# Antibody recognition of ribulose-phosphate 3-epimerase

The target is ribulose-phosphate 3-epimerase from Erysipelotrichaceae.

Target sequence: MKISPSIASSNLLKIGEEIERIGNSYDTLHVDIEDGNFVPNITFGFDMLDHLNEYSPKPFSIHLMVCRPEDYILKLSQYNCEYIFIHTGSTKYIRKVLQMIKKNGIKAGIALNPADTIDHLLYLVEDVDAILVMTSEPDMRNNAFEMKLLSKIESIVKKTNVEVWCDGGIGQQEMIKLEKLGVYCCVVGRSLFKQEDPTIFIEKMNIL

Starting antibody Fv, numbered sequentially along each chain: VH: EVQLQQSGAELVKPGASVKLSCTASGFTSTGSEMHWVKQRPEQGLEWIGRIYPYDGKTKYDPKFQGKATITADTSSNSAYLQLSSLTSEDTAVYYCSRYDLEEDTYYWGQGTLVTVSA VL: DIQMTQSPSSLSASLGGKVTITCKASQDIHDLLAWYQHKPGKGPRLLIHYASKLAPGIPSRFSGSGSGRDYSFSISNLEPEDIATYYCLQEGAYRTFGGGTKLEIK

All structures and outcomes here are computed rather than measured, and real binding may differ.

## 1. Heavy S32->N and heavy Y54->A

With heavy S32->N and heavy Y54->A, the modelled complex seems far more loosely bound than the starting design, the first baseline. Heavy Y54, in CDR-H2, originally rests against target E154, V157 and K158, while heavy S32, in CDR-H1, only grazes target E154, K180 and L181. The mutant cannot be placed reliably, so its contacts are unknown. Alanine removes a broad aromatic surface, a plausible cost, but the asparagine may also contribute.

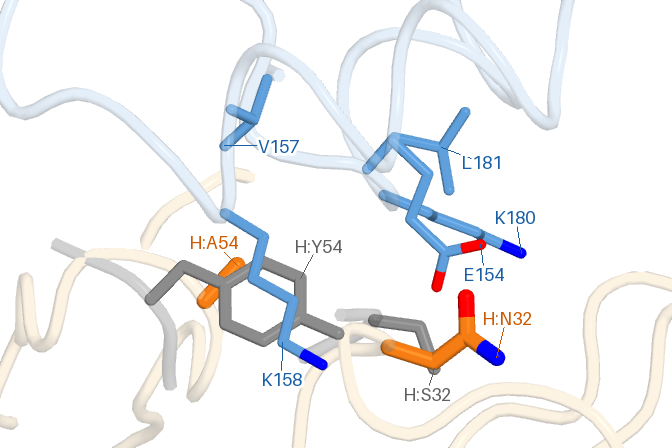
Heavy Y54->A and S32->N near target E154, V157, K158, K180 and L181, with old side chains gray, new ones orange and target residues blue. Only one of the repeated predictions is pictured each time, with dashes for its possible hydrogen bonds; the text follows the consensus of the predictions, so the two can differ.

## 2. Heavy T30->N and heavy E33->W

Relative to the baseline, heavy T30->N and heavy E33->W make the predicted interaction much weaker. In the baseline, the backbone of heavy T30 hydrogen-bonds to target E154. Heavy E33 lies against target K180 and shares a backbone hydrogen bond with it, close to the like charge of target E179. Tryptophan would remove that repulsion but may be too bulky here. With no dependable pose for the mutant, this remains conjecture.

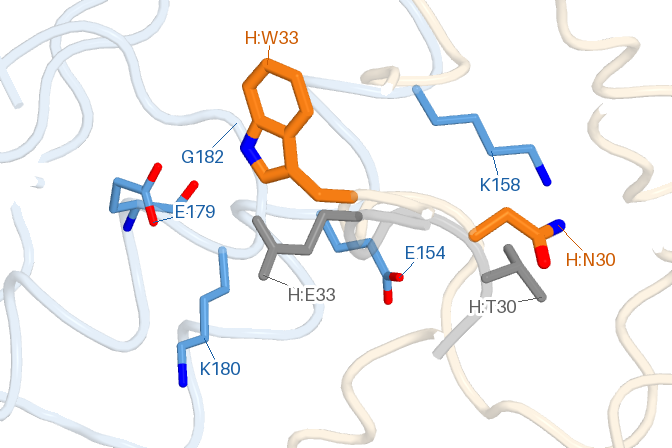
Heavy E33->W and T30->N laid onto the baseline pose, with target E154, K158, E179, K180 and G182.

## 3. Heavy Y52->I and heavy E102->F

Following heavy Y52->I and heavy E102->F, the complex is predicted to be more stable. Heavy E102, in CDR-H3, has no lasting contact, whereas phenylalanine settles against target M147, L150 and S151, a largely nonpolar patch suited to a ring.

In CDR-H2, heavy Y52 hydrogen-bonds to target E179 and covers target K180, L181 and G182; isoleucine keeps only the K180 contact. The hydrogen bond from light Y50 to target K180 also gives way to one from heavy Y106. The new hydrophobic contact may outweigh the losses, although neither edit is tested alone. Both enter the baseline.

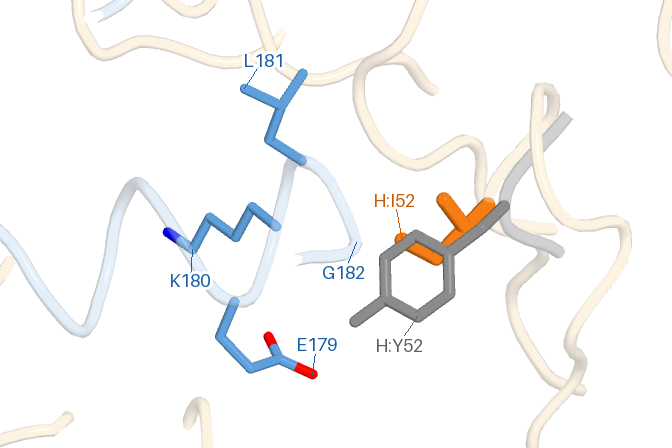
Heavy Y52->I beside target E179, K180, L181 and G182.

## 4. Heavy Y99->N, heavy Y106->N and light G92->R

Predicted binding by the mutant with heavy Y99->N, heavy Y106->N and light G92->R trails the baseline by a wide margin. Both CDR-H3 tyrosines engage target K180, heavy Y99 by packing and heavy Y106 by a hydrogen bond, and the shorter asparagines retain little of this. The arginine in CDR-L3 merely brushes target E203, N206, I207 and L208.

The pose shifts, breaking the salt bridge from heavy R50 to target E179 and the backbone bond from heavy E33 to target K180. New hydrogen bonds elsewhere apparently do not compensate.

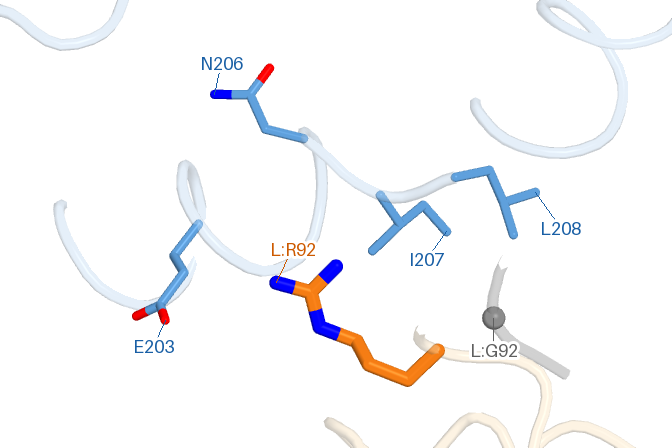
Light G92->R near target E203, N206, I207 and L208, with the old binder laid onto the new pose.

## 5. Heavy E33->D, light D28->E and light H30->Y

For predicted binding, the combination of heavy E33->D, light D28->E and light H30->Y is beneficial. In CDR-L1, light H30 lies against target E203 and K204. Tyrosine keeps these contacts and the backbone bond to K204, extends to target I200 and I207, and hydrogen-bonds to E203. A larger ring with a polar tip suits this mixture of aliphatic and charged groups.

Heavy D33 reproduces the glutamate's contacts, and light E28 loses a faint touch on target I207. The tyrosine is thus the likeliest contributor, though it is not isolated. All three edits are carried forward.

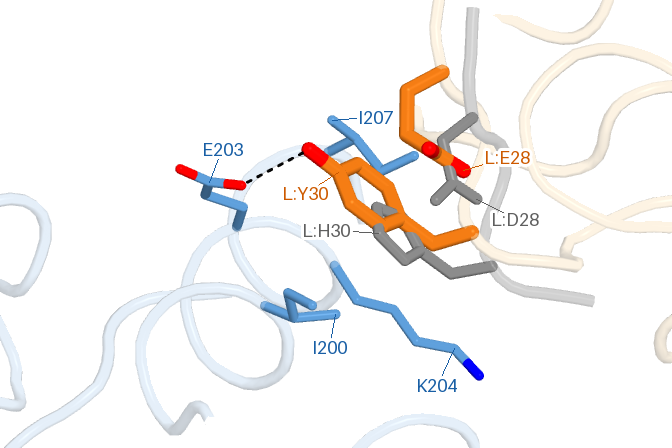
Light H30->Y and D28->E with target I200, E203, K204 and I207.

## 6. Heavy D55->T

The binder bearing heavy D55->T outperforms the baseline in the prediction. This CDR-H2 aspartate skims target G182, and threonine skims both G182 and V157. Heavy F102 also regains firmer contact with target L150. The gain belongs to this single edit, yet such light contacts hardly explain it. A small neutral side chain may be easier to accommodate than a carboxylate beside nonpolar surface. The edit is kept.

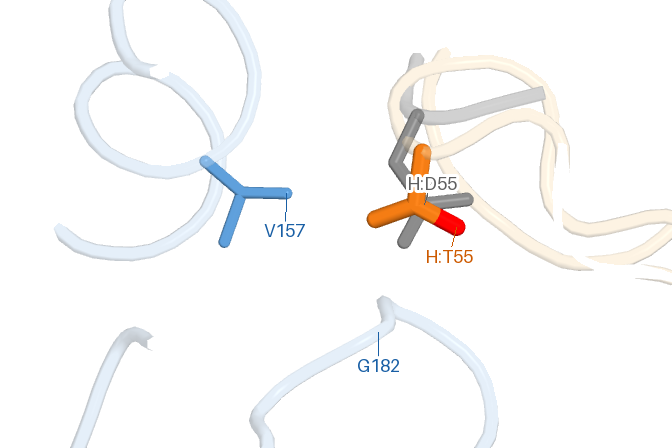
Heavy D55->T next to target V157 and G182.

## 7. Heavy Y106->L, light E28->I and light I29->G

With heavy Y106->L, light E28->I and light I29->G, the modelled complex seems more loosely bound. All three positions are marginal in the baseline, heavy Y106 near target K180 and the light pair near target I207. Leucine and isoleucine find no steady partner, and glycine only grazes target K204.

Heavy D33 gains a salt bridge to target K180, but CDR-H3 loses packing against target M147 and K177. The cost may be indirect, through altered support of the loops. The baseline stands.

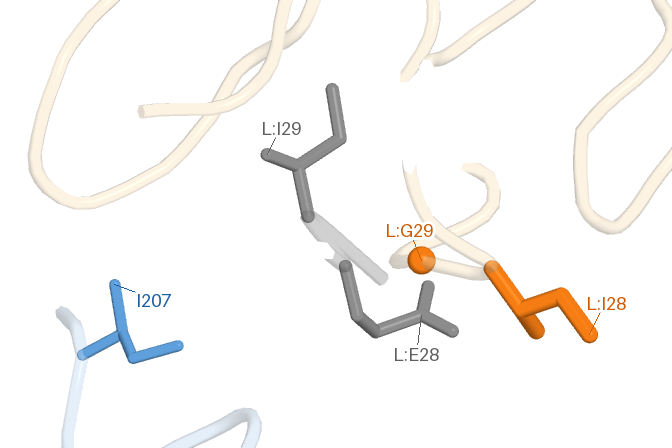
Light I29->G and E28->I near target I207.

## 8. Heavy S32->P, heavy F102->K and light G92->A

Relative to the baseline, heavy S32->P, heavy F102->K and light G92->A greatly weaken the expected interaction. Proline and alanine turn glancing contacts into packing, against target L181 and I207 respectively. Lysine, however, abandons target M147 and L150, a patch that offers its charge no partner. Contacts with target K177 and I200 also lapse. Loss of the ring is a reasonable suspect, as is proline's constraint on CDR-H1.

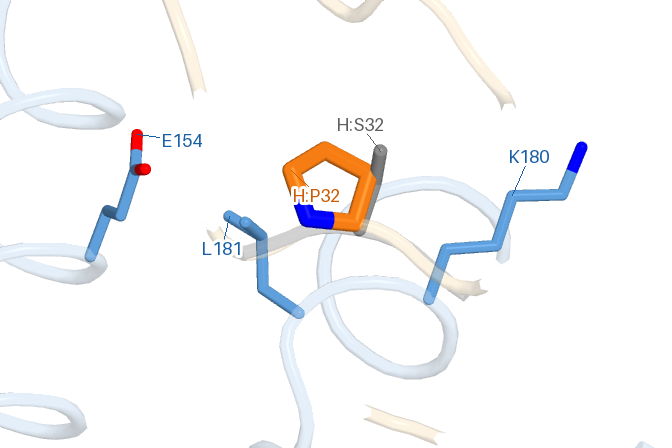
Heavy S32->P with target E154, K180 and L181.

## 9. Heavy Y54->L, heavy L101->Y and light Y30->N

Following heavy Y54->L, heavy L101->Y and light Y30->N, the computed complex is much less stable. Leucine at heavy 54 holds target V157 and K158 but releases E154. Tyrosine at heavy 101 keeps target L150 and L181 and trades K177 for a hydrogen bond to E154, while neighboring heavy F102 slips off L150. Light N30 retains only target K204 from the tyrosine's broad footprint. The new bond seems a poor exchange for so much packing.

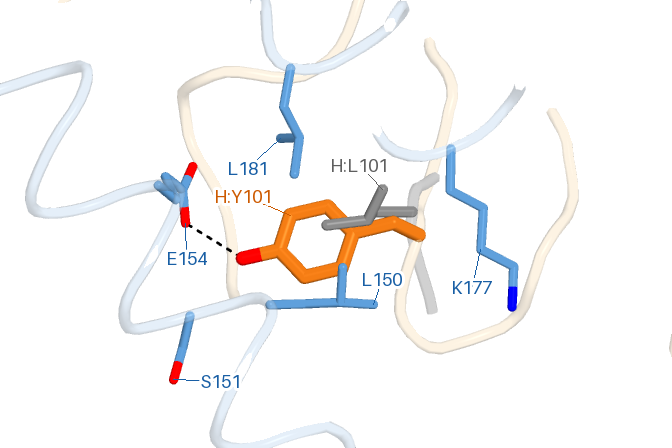
Heavy L101->Y among target L150, S151, E154, K177 and L181.

## 10. Heavy Y54->D and light Y30->D

Predicted binding by the mutant with heavy Y54->D and light Y30->D falls far behind the baseline. No trustworthy pose emerges. Judging from the baseline, each edit removes a well-seated ring and brings a negative charge near a target glutamate, E154 for heavy 54 and E203 for light 30. Repulsion may therefore compound the lost packing.

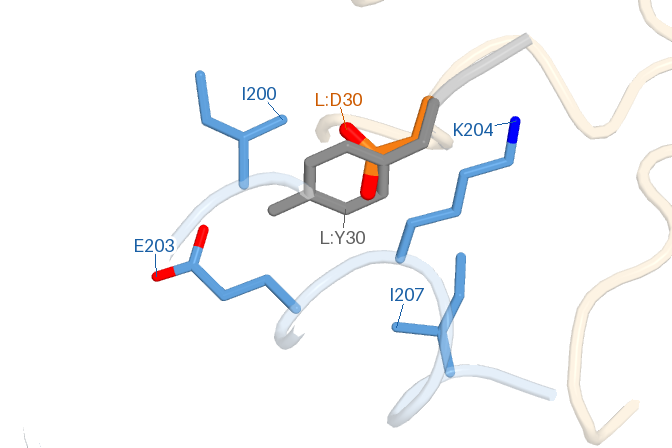
Light Y30->D laid onto the baseline pose, with target I200, E203, K204 and I207.

## 11. Heavy T30->Y, heavy K57->V and light Y50->I

As far as predicted binding goes, heavy T30->Y, heavy K57->V and light Y50->I are together about neutral. Heavy 30 still bonds to target E154 through its backbone, which a different side chain can preserve. Heavy V57 gives up only a faint contact with target Y184. Light I50, in CDR-L2, leaves target I176, but light L32 takes up contact there, perhaps offsetting the loss. The edits are not retained.

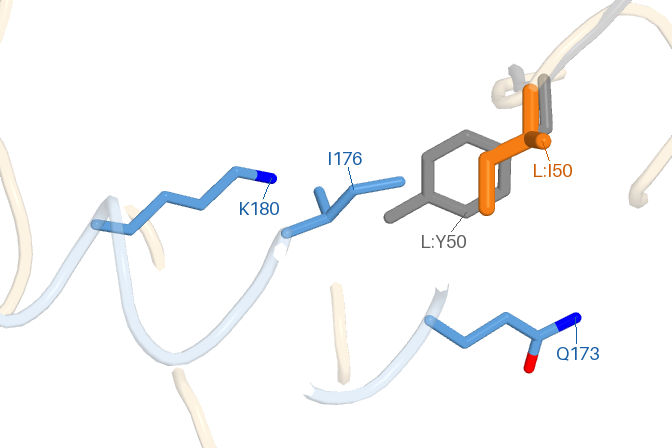
Light Y50->I near target Q173, I176 and K180.

## 12. Heavy Y54->R, heavy K57->Y and light A93->W

The binder bearing heavy Y54->R, heavy K57->Y and light A93->W is predicted to fare far worse than the baseline. Its position on the target is uncertain. Arginine might pair with target E154, but it replaces the ring and approaches target K158. Tyrosine adds bulk near target Y184, and tryptophan could crowd the backbone bond between light 93 and target I207. These possibilities cannot be separated.

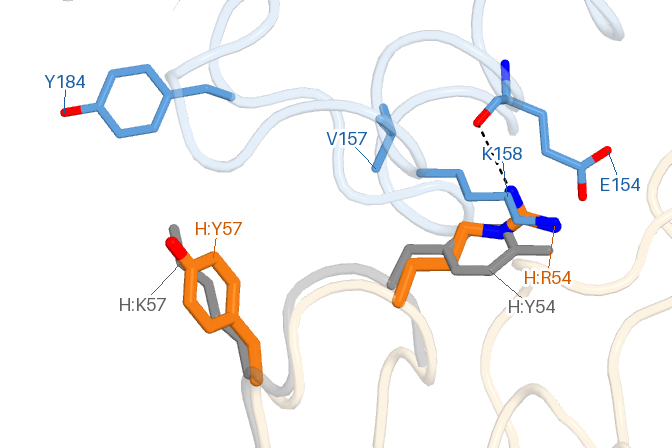
Heavy Y54->R and K57->Y with target E154, V157, K158 and Y184.

## 13. Heavy K59->Y, heavy F102->K and light A93->P

With heavy K59->Y, heavy F102->K and light A93->P, the complex seems less tightly bound in the model. Heavy 59 exchanges a slight contact with target L208 for one with E179. Heavy K102 reaches target M147 but not L150. Light P93 rests against target I207 and L208, yet loses the backbone bond to I207, consistent with proline's lack of an amide hydrogen. Either loss could matter, and the baseline is unchanged.

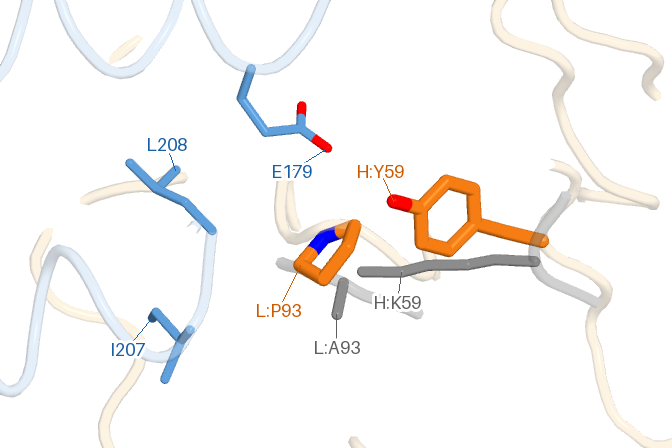
Light A93->P and heavy K59->Y with target E179, I207 and L208.

## 14. Heavy G31->A and light Y30->N

Relative to the baseline, heavy G31->A and light Y30->N make the computed interaction far weaker. Alanine keeps its backbone bond to target E154 and adds packing against E154 and K158, but heavy S29 and Y54 lose their hold on E154, suggesting crowding. Light N30 stays against target K204 and gains a backbone bond to Q172, while surrendering I200, E203 and I207. Both sites plausibly contribute.

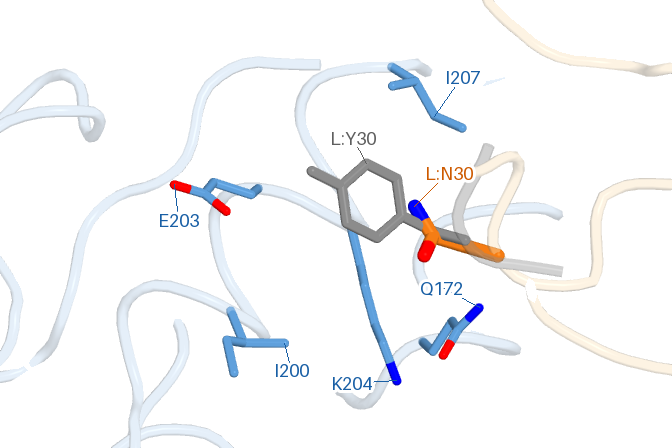
Light Y30->N with target Q172, I200, E203, K204 and I207.

## 15. Light Y30->I and light A93->I

Following light Y30->I and light A93->I, the complex is expected to be much less stable. Light I93 preserves the backbone bond to target I207 and adds contact with I207 and L208. Light I30 meets target K204 and M205 and bonds through its backbone to Q172, but leaves I200, E203 and I207. CDR-H3 also loses target M147 and K177. Hydrophobicity alone seems not to replace the tyrosine's reach and hydroxyl, although bulk at light 93 may share the blame.

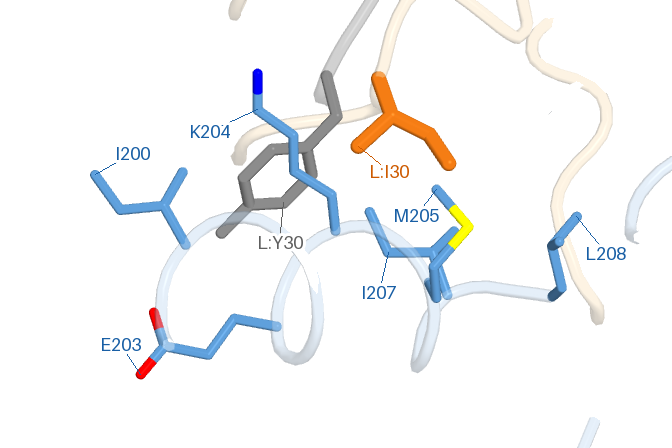
Light Y30->I with target I200, E203, K204, M205, I207 and L208.

## 16. Heavy T55->M, heavy F102->Y and light L32->G

Predicted binding by the mutant with heavy T55->M, heavy F102->Y and light L32->G lags far behind the baseline. Methionine sits more fully against target V157 and G182. Tyrosine keeps target L150 and bonds to the backbone of S151, but loses M147. Glycine removes all of light L32's contact with target K204, I207 and L208. That vacancy is the most evident cost, though the other edits cannot be cleared.

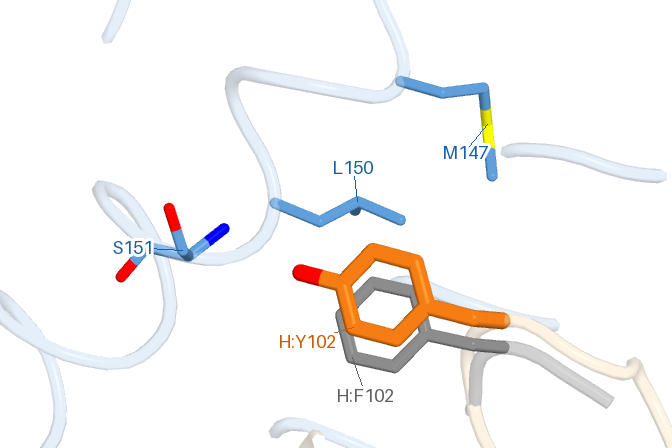
Heavy F102->Y against target M147, L150 and S151.

## What the target asks of a binder

The best design is the mutant from section 6, predicted to bind far better than the start. It carries heavy E33->D, Y52->I, D55->T and E102->F, with light D28->E and H30->Y.

Final sequence: VH: EVQLQQSGAELVKPGASVKLSCTASGFTSTGSDMHWVKQRPEQGLEWIGRIIPYTGKTKYDPKFQGKATITADTSSNSAYLQLSSLTSEDTAVYYCSRYDLFEDTYYWGQGTLVTVSA VL: DIQMTQSPSSLSASLGGKVTITCKASQEIYDLLAWYQHKPGKGPRLLIHYASKLAPGIPSRFSGSGSGRDYSFSISNLEPEDIATYYCLQEGAYRTFGGGTKLEIK

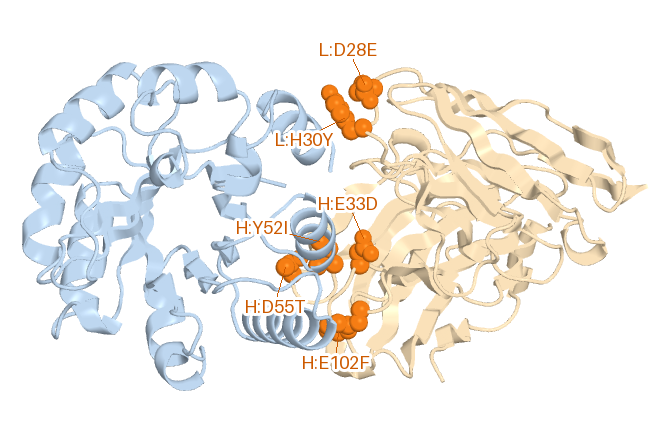
The final complex, with the target pale blue, the binder pale orange and side chains that differ from the start as orange spheres.

The predictions favor aromatic side chains at three sites: heavy Y54 over target E154, V157 and K158; heavy F102 on target M147 and L150; and light Y30 across target I200, E203, K204 and I207. Every mutant replacing one of them fares worse, though always alongside other edits. Leucines suit heavy 101, against target L150 and L181, and light 32, against target I207 and L208. Heavy Y99 covers target K177 and K180, and heavy 55 prefers threonine to aspartate.

The favored design also keeps its polar anchors: heavy S29 and the backbone of heavy T30 and G31 to target E154, heavy R50 to target E179, and backbone bonds from heavy D33 to target K180 and light A93 to target I207.

The predictions argue against shrinking the main packing residues, replacing the rings with charges, or adding bulk at heavy 31, heavy 33 and light 93. An extra contact is seldom favored when established packing is lost with it.